User: The target is a 2'-5' RNA ligase from Hyphomicrobiales: MTETTSLHSVWLLAVPEEESRLSAEVETLSRRFGTPRYRPHATLAGDLPIDAAGLASRIGAVAGGHPALTLPVVAVETGAAYFRAFYVRLAATDALTALHAAVRTAAGADPAHPFLPHVSLAYGVPPGPARDTAQAHMQAGWADRPIRFDRIAVVRSADTIPIAQWTVLQEWRLSAPN
The starting design is a 67-residue minibinder: MERDEDLELTEEEEEFYRELTRVAQAHGPGASMRELMEEFLQILRGDYSEEEKLEKLRKLVERLKER

Folding the sequences together gives this model.
Amino acid sequence: MTETTSLHSVWLLAVPEEESRLSAEVETLSRRFGTPRYRPHATLAGDLPIDAAGLASRIGAVAGGHPALTLPVVAVETGAAYFRAFYVRLAATDALTALHAAVRTAAGADPAHPFLPHVSLAYGVPPGPARDTAQAHMQAGWADRPIRFDRIAVVRSADTIPIAQWTVLQEWRLSAPN
Amino acid sequence: MERDEDLELTEEEEEFYRELTRVAQAHGPGASMRELMEEFLQILRGDYSEEEKLEKLRKLVERLKER
């Protein structure tokens, strides 16, 4: 029987300046819609049934072999899925695709798992005019803007773990850009 | 597919959406938000009267409160 406390994820994290900008949007949408607050991230591999120490040893080895990324925002999108409800969608560059596959391989997961790279700005925003208005506003501010990412992290985070309990356990710097 | 997000929630349905997510986040390990939202959407998209939808939504929220 697998306990939910053994579930961990791997996040791609933005440089501090960009993280602050993304966090401001999470906060804005939280105040408007009553949605949870959390540290903005792009999930590379989620809900992994592997302990934190085991995952950390594998992920640490990946970070040094992959460059920090500059990823264009393709669009701000909304949807009905709780964890893909309101997000910036990122360009799936070759470097990001390689990092995603390497992280998943290191974690013992399928490297060909479907991947829609994104940073959620809010979870569980109900469909309707208020969401549409917020999306249009955010689209105007974020479209075509590059976001820099320079770290990956092992985190206690999963669908079955309350967001208030999500915790970054360890981070690693990606290598210098090529 | 992009247009299936054109669901228009009534005011009562929106209140259940917000209450459902609030209750689910207050509970400890074991509550799958993905499964819960899938169930919510299946109720809304189902061939039910509005009265039937609201009763199903009420039962869903009460089930979470009992966990």
How does it sit on the target?

Expert: All structures and binding effects described here are computed predictions, not laboratory measurements. The binder's L9, and E14 and Y17 in its first helix, lie along the target's G124–P127 loop, while its Q25 meets target I163. Binder T21, M33 and M37 gather around target Y82. Where a loop leads into the binder's second helix, G30 hydrogen-bonds to target T160, and S32, M33 and R34 to target D159. Binder R34 also forms salt bridges with target D47 and D159.

User: What does Q25N do in the first helix?

Expert: Q25 rests against target I163 and hydrogen-bonds to its backbone. The variant ranks far worse and cannot be placed reliably on the target. Asparagine keeps the amide but is one carbon shorter, so it probably cannot reach that backbone.

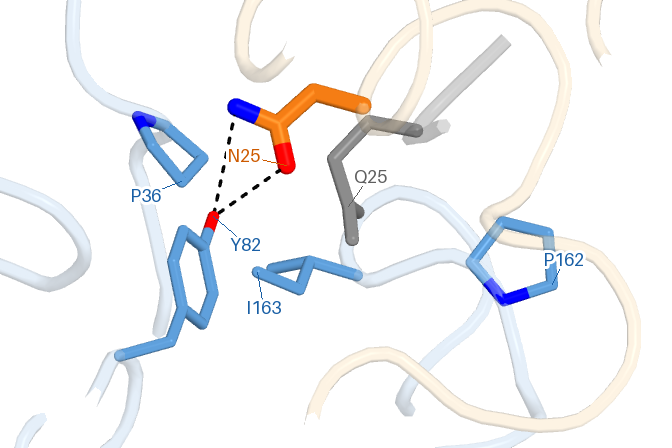
Q25N with target P36, Y82, P162 and I163, showing the old side chain in gray, the new in orange and target residues in blue. Throughout, dashed lines are the polar contacts of just the one model drawn; the discussion ignores those that don't recur across predictions.

User: And Y17Q, in the same helix?

Expert: Y17 lies against target G124, V125 and P126. Predicted affinity is much lower with glutamine, and the binding mode becomes uncertain. A flexible amide likely cannot replace the broad ring covering this loop.

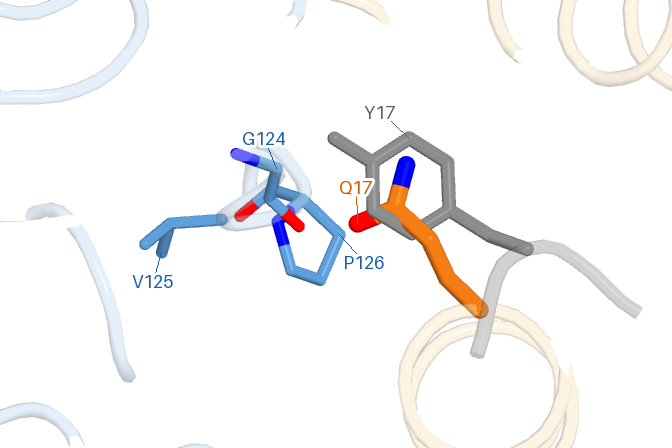
Y17Q beside target G124, V125 and P126.

User: What about E14A, one turn earlier?

Expert: E14 leans on target P126. The substitution is predicted to be helpful, so it enters the parent sequence, on which subsequent variants are built. Alanine makes no steady target contact. Binder S32 now nestles against target D159 and M33 gains a backbone-to-backbone hydrogen bond with it, while G30 loses its bond to target T160. Alanine may help by stabilizing the helix.

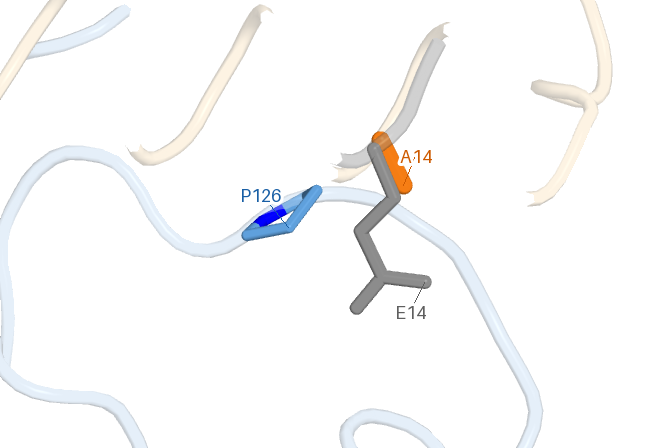
E14A beside target P126.

User: How does E2R fare in the binder's N-terminal loop?

Expert: In the parent sequence, E2 shares a backbone hydrogen bond with target A80. The charge reversal is predicted to be harmless but brings no gain, and is not kept. Arginine has no lasting target contact, suggesting that this bond matters little.

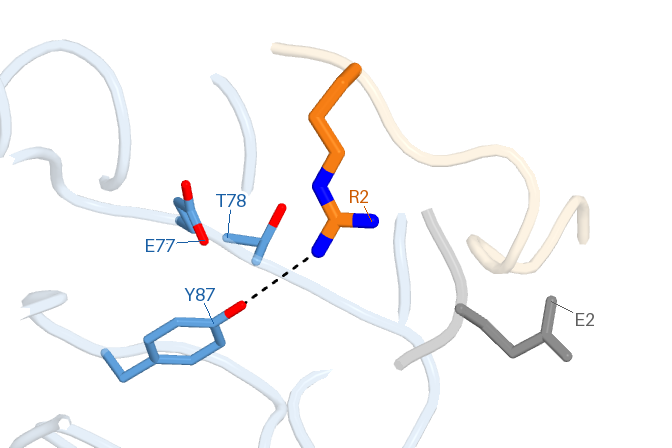
E2R with target E77, T78 and Y87, the old binder laid onto the new pose.

User: What happens with M33L in the second helix?

Expert: M33 sits against target Y82 and F83, and its backbone hydrogen-bonds to target D159. The modelled interface deteriorates sharply. Leucine still touches both rings, but the bonds to D159 disappear, as does binder S32's packing there. New contacts from binder G30 to target T160 and binder L41 to target A80 do not compensate. Branched leucine may seat differently, displacing the backbone.

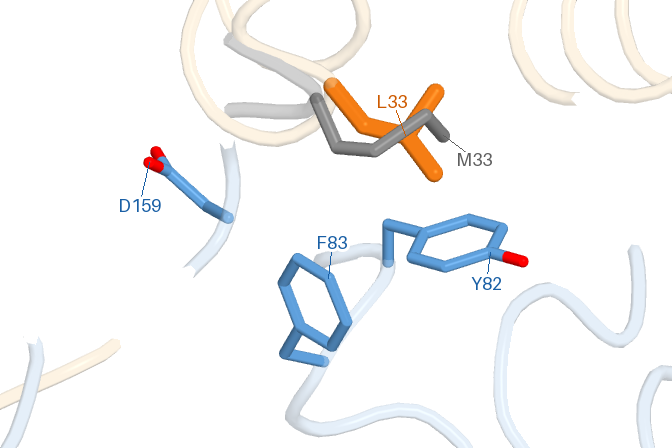
M33L with target Y82, F83 and D159.

User: What if Y17F removes the tyrosine's hydroxyl?

Expert: Y17 covers target G124 through P126, and this variant ranks worse than the parent sequence. Phenylalanine touches the same residues, but the binder shifts, losing S32's packing and M33's backbone-to-backbone bond with target D159. The hydroxyl may help position the ring, although no hydrogen bond from it is evident.

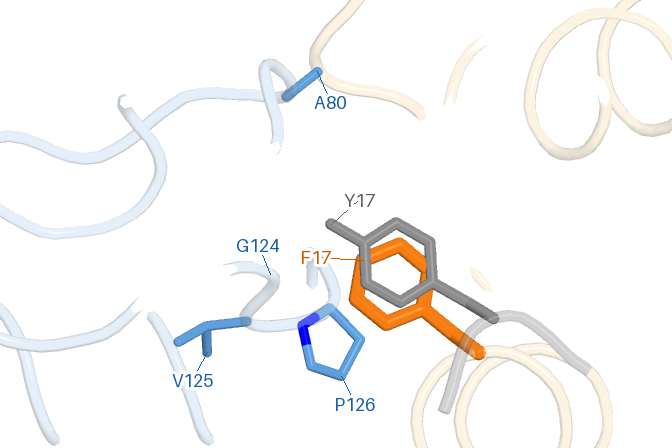
Y17F with target A80, G124, V125 and P126.

User: And D6S, in the N-terminal loop?

Expert: D6 has no consistent contact with the target. The variant is expected to be a weaker binder. Serine makes none either, and binder Q25 gains a hydrogen bond to target Y82, so the contacts do not explain the decline.

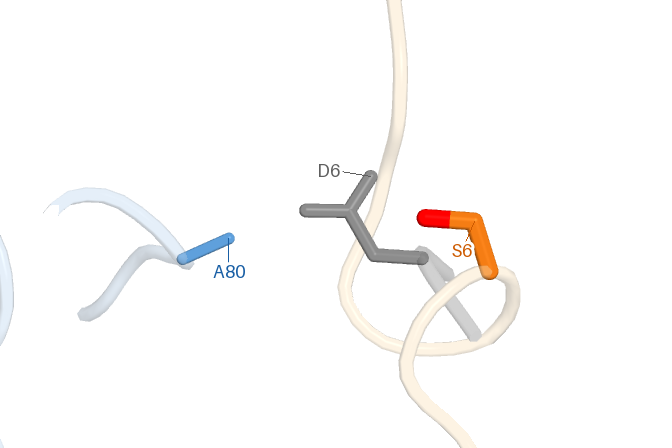
D6S with target A80.

User: How does M33Q compare with the parent sequence?

Expert: It replaces the methionine that meets target Y82, F83 and D159. Predicted affinity is far lower, and no dependable binding arrangement emerges. Glutamine has similar length, but its polar amide probably suits the aromatic patch poorly.

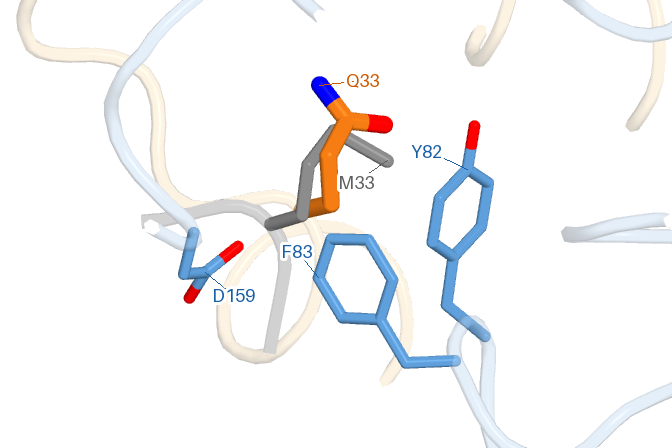
M33Q with target Y82, F83 and D159.

User: What does Y17I do?

Expert: It removes the ring lying along target G124, V125 and P126, and is predicted to be harmful. The binder adopts a different pose, with isoleucine against target G34 and P126. Hydrophobicity alone seems insufficient to reproduce tyrosine's fit.

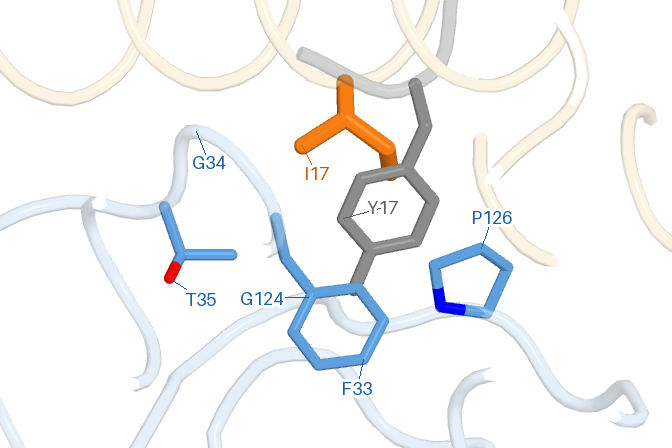
Y17I with target F33, G34, T35, G124 and P126, the old binder laid onto the new pose.

User: And M33H?

Expert: This puts a ring where methionine contacts target Y82, F83 and D159. The variant ranks far worse, and its placement is unreliable. Histidine is rigid and polar; together with leucine and glutamine, it suggests that the site favors a flexible, unbranched, nonpolar chain.

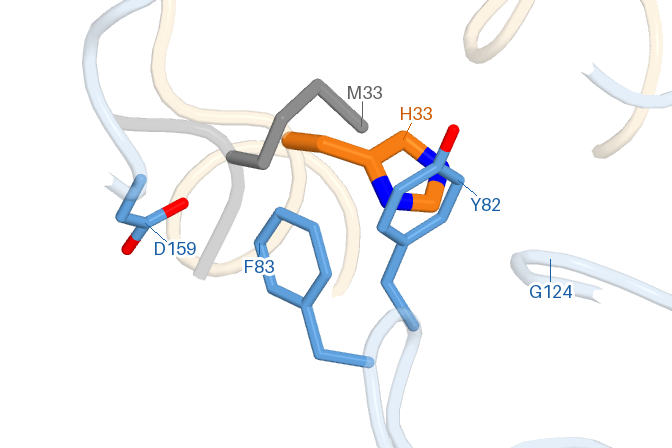
M33H with target Y82, F83, G124 and D159, the variant laid onto the earlier design's pose.

User: What about Y17R?

Expert: A positive charge replaces the tyrosine over target G124 through P126. This is expected to be a much weaker binder, with no well-defined position on the target. Like glutamine, arginine is probably too polar and flexible for these nonpolar residues.

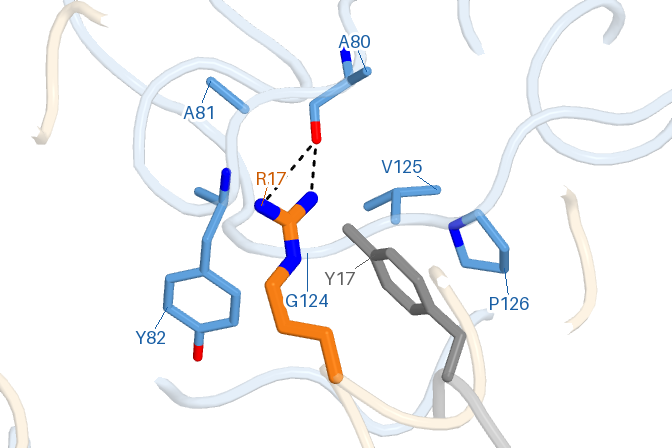
Y17R with target A80, A81, Y82, G124, V125 and P126.

User: How does P29H fare, in the loop after the first helix?

Expert: P29 only grazes target D159 and T160 in the parent sequence. The substitution is predicted to be very harmful, leaving the pose in doubt. Proline restricts the backbone, so it may shape the loop that presents the neighboring hydrogen-bonding groups.

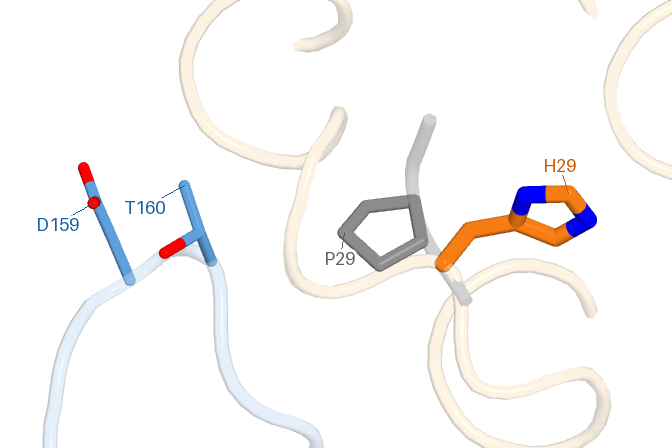
P29H with target D159 and T160.

User: What happens with Q25M?

Expert: Q25 both touches target I163 and bonds to its backbone. Predicted affinity is much lower with methionine, and no convincing complex forms. Methionine has the reach but lacks the amide, the reverse of asparagine, so this position appears to need both.

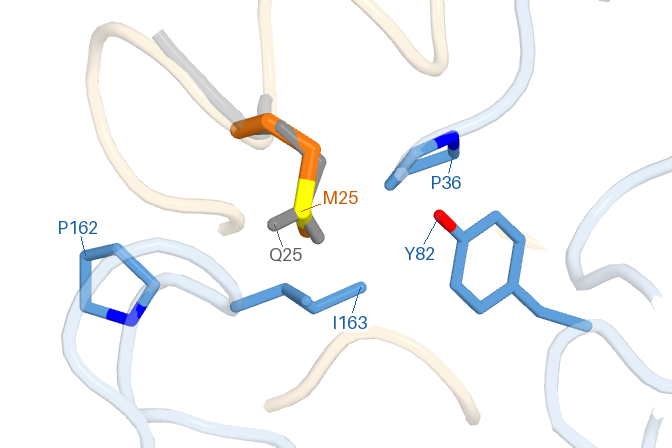
Q25M with target P36, Y82, P162 and I163.

User: And A31I, in the loop before the second helix?

Expert: A31 just brushes target T160. The variant ranks better, and A31I joins E14A in the parent sequence. Isoleucine only skims target D159 and T160. Binder G30 regains its backbone bond to T160, while S32's packing and M33's backbone-to-backbone bond with D159 go. The branched side chain may favor a useful loop shape, though the contacts give no clear explanation.

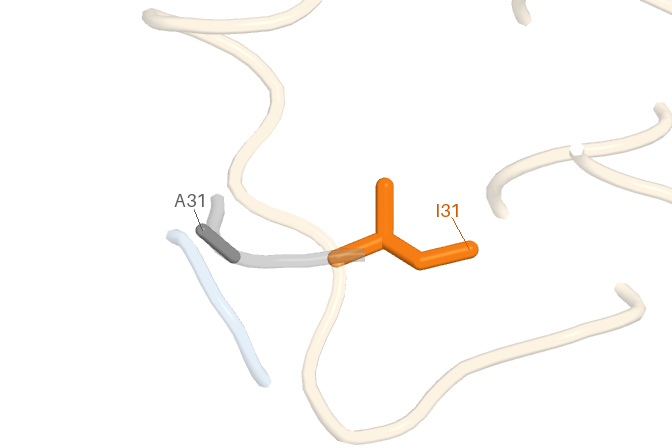
A31I, with no target residue close enough to be drawn.

User: What does L41Y do, further along the second helix?

Expert: L41 has no steady target contact in the parent sequence. The modelled interface improves, and the substitution is carried forward. Tyrosine settles against target A80, so its longer side chain probably extends the contact surface beside target Y82.

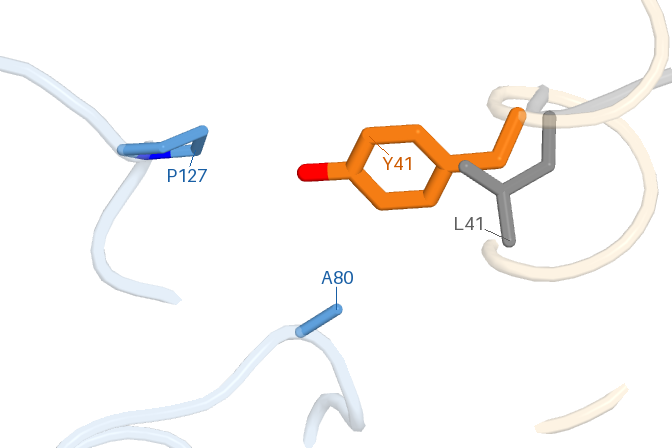
L41Y with target A80 and P127.

User: What about E5D, in the N-terminal loop?

Expert: E5 makes only glancing contact with target A80. Predicted affinity is about unchanged, and the parent sequence stays. The shorter aspartate keeps the charge but has no persistent contact, suggesting that the original touch contributes little.

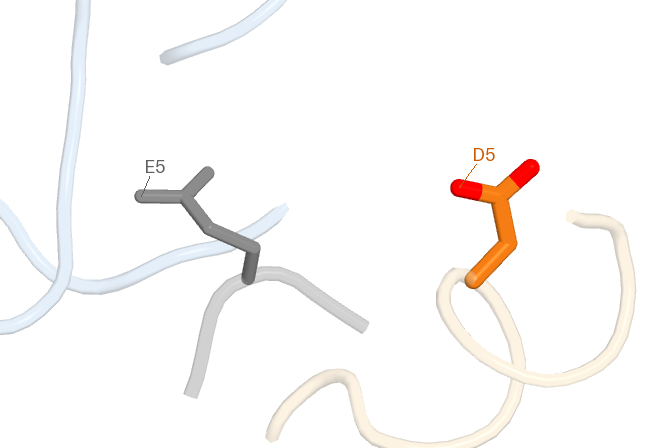
E5D, the old binder laid onto the new pose, with no target residue close enough to be drawn.

User: Which design ranks best overall?

Expert: The one combining E14A, A31I and L41Y ranks far better than the start and has a confidently predicted interface. Its sequence is: MERDEDLELTEEEAEFYRELTRVAQAHGPGISMRELMEEFYQILRGDYSEEEKLEKLRKLVERLKER

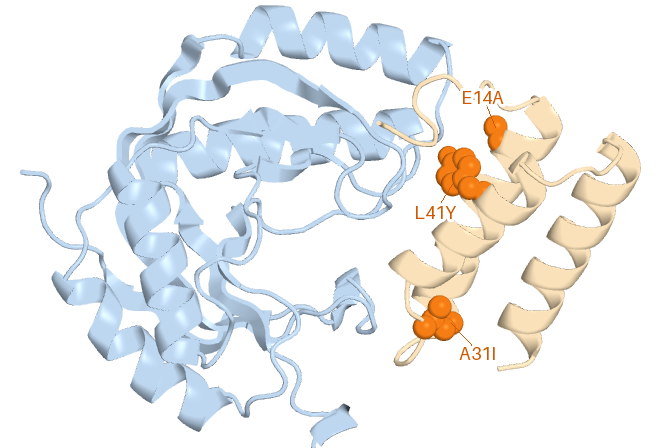
The whole final complex, with the target pale blue, the binder pale orange and side chains that differ from the start as orange spheres.

User: What does this target want from a binder?

Expert: The predictions favor tyrosine at binder position 17 over the target's G124–P126 stretch, glutamine at 25 to reach the backbone of target I163, and methionine at 33 against target Y82 and F83. Binder T21 and M37 also contact Y82, L9 meets target P127, and G30, S32 and R34 supply polar bonds to target T160 or D159, though no variant tests these positions.

Around that core, the predictions favor keeping the binder's P29 and D6, with small alanine at 14, branched isoleucine at 31, and tyrosine at 41 to reach target A80. They disfavor shortening the side chain or removing the amide at 25, branching or polarity at 33, and giving up tyrosine at 17, especially for a flexible polar or charged residue.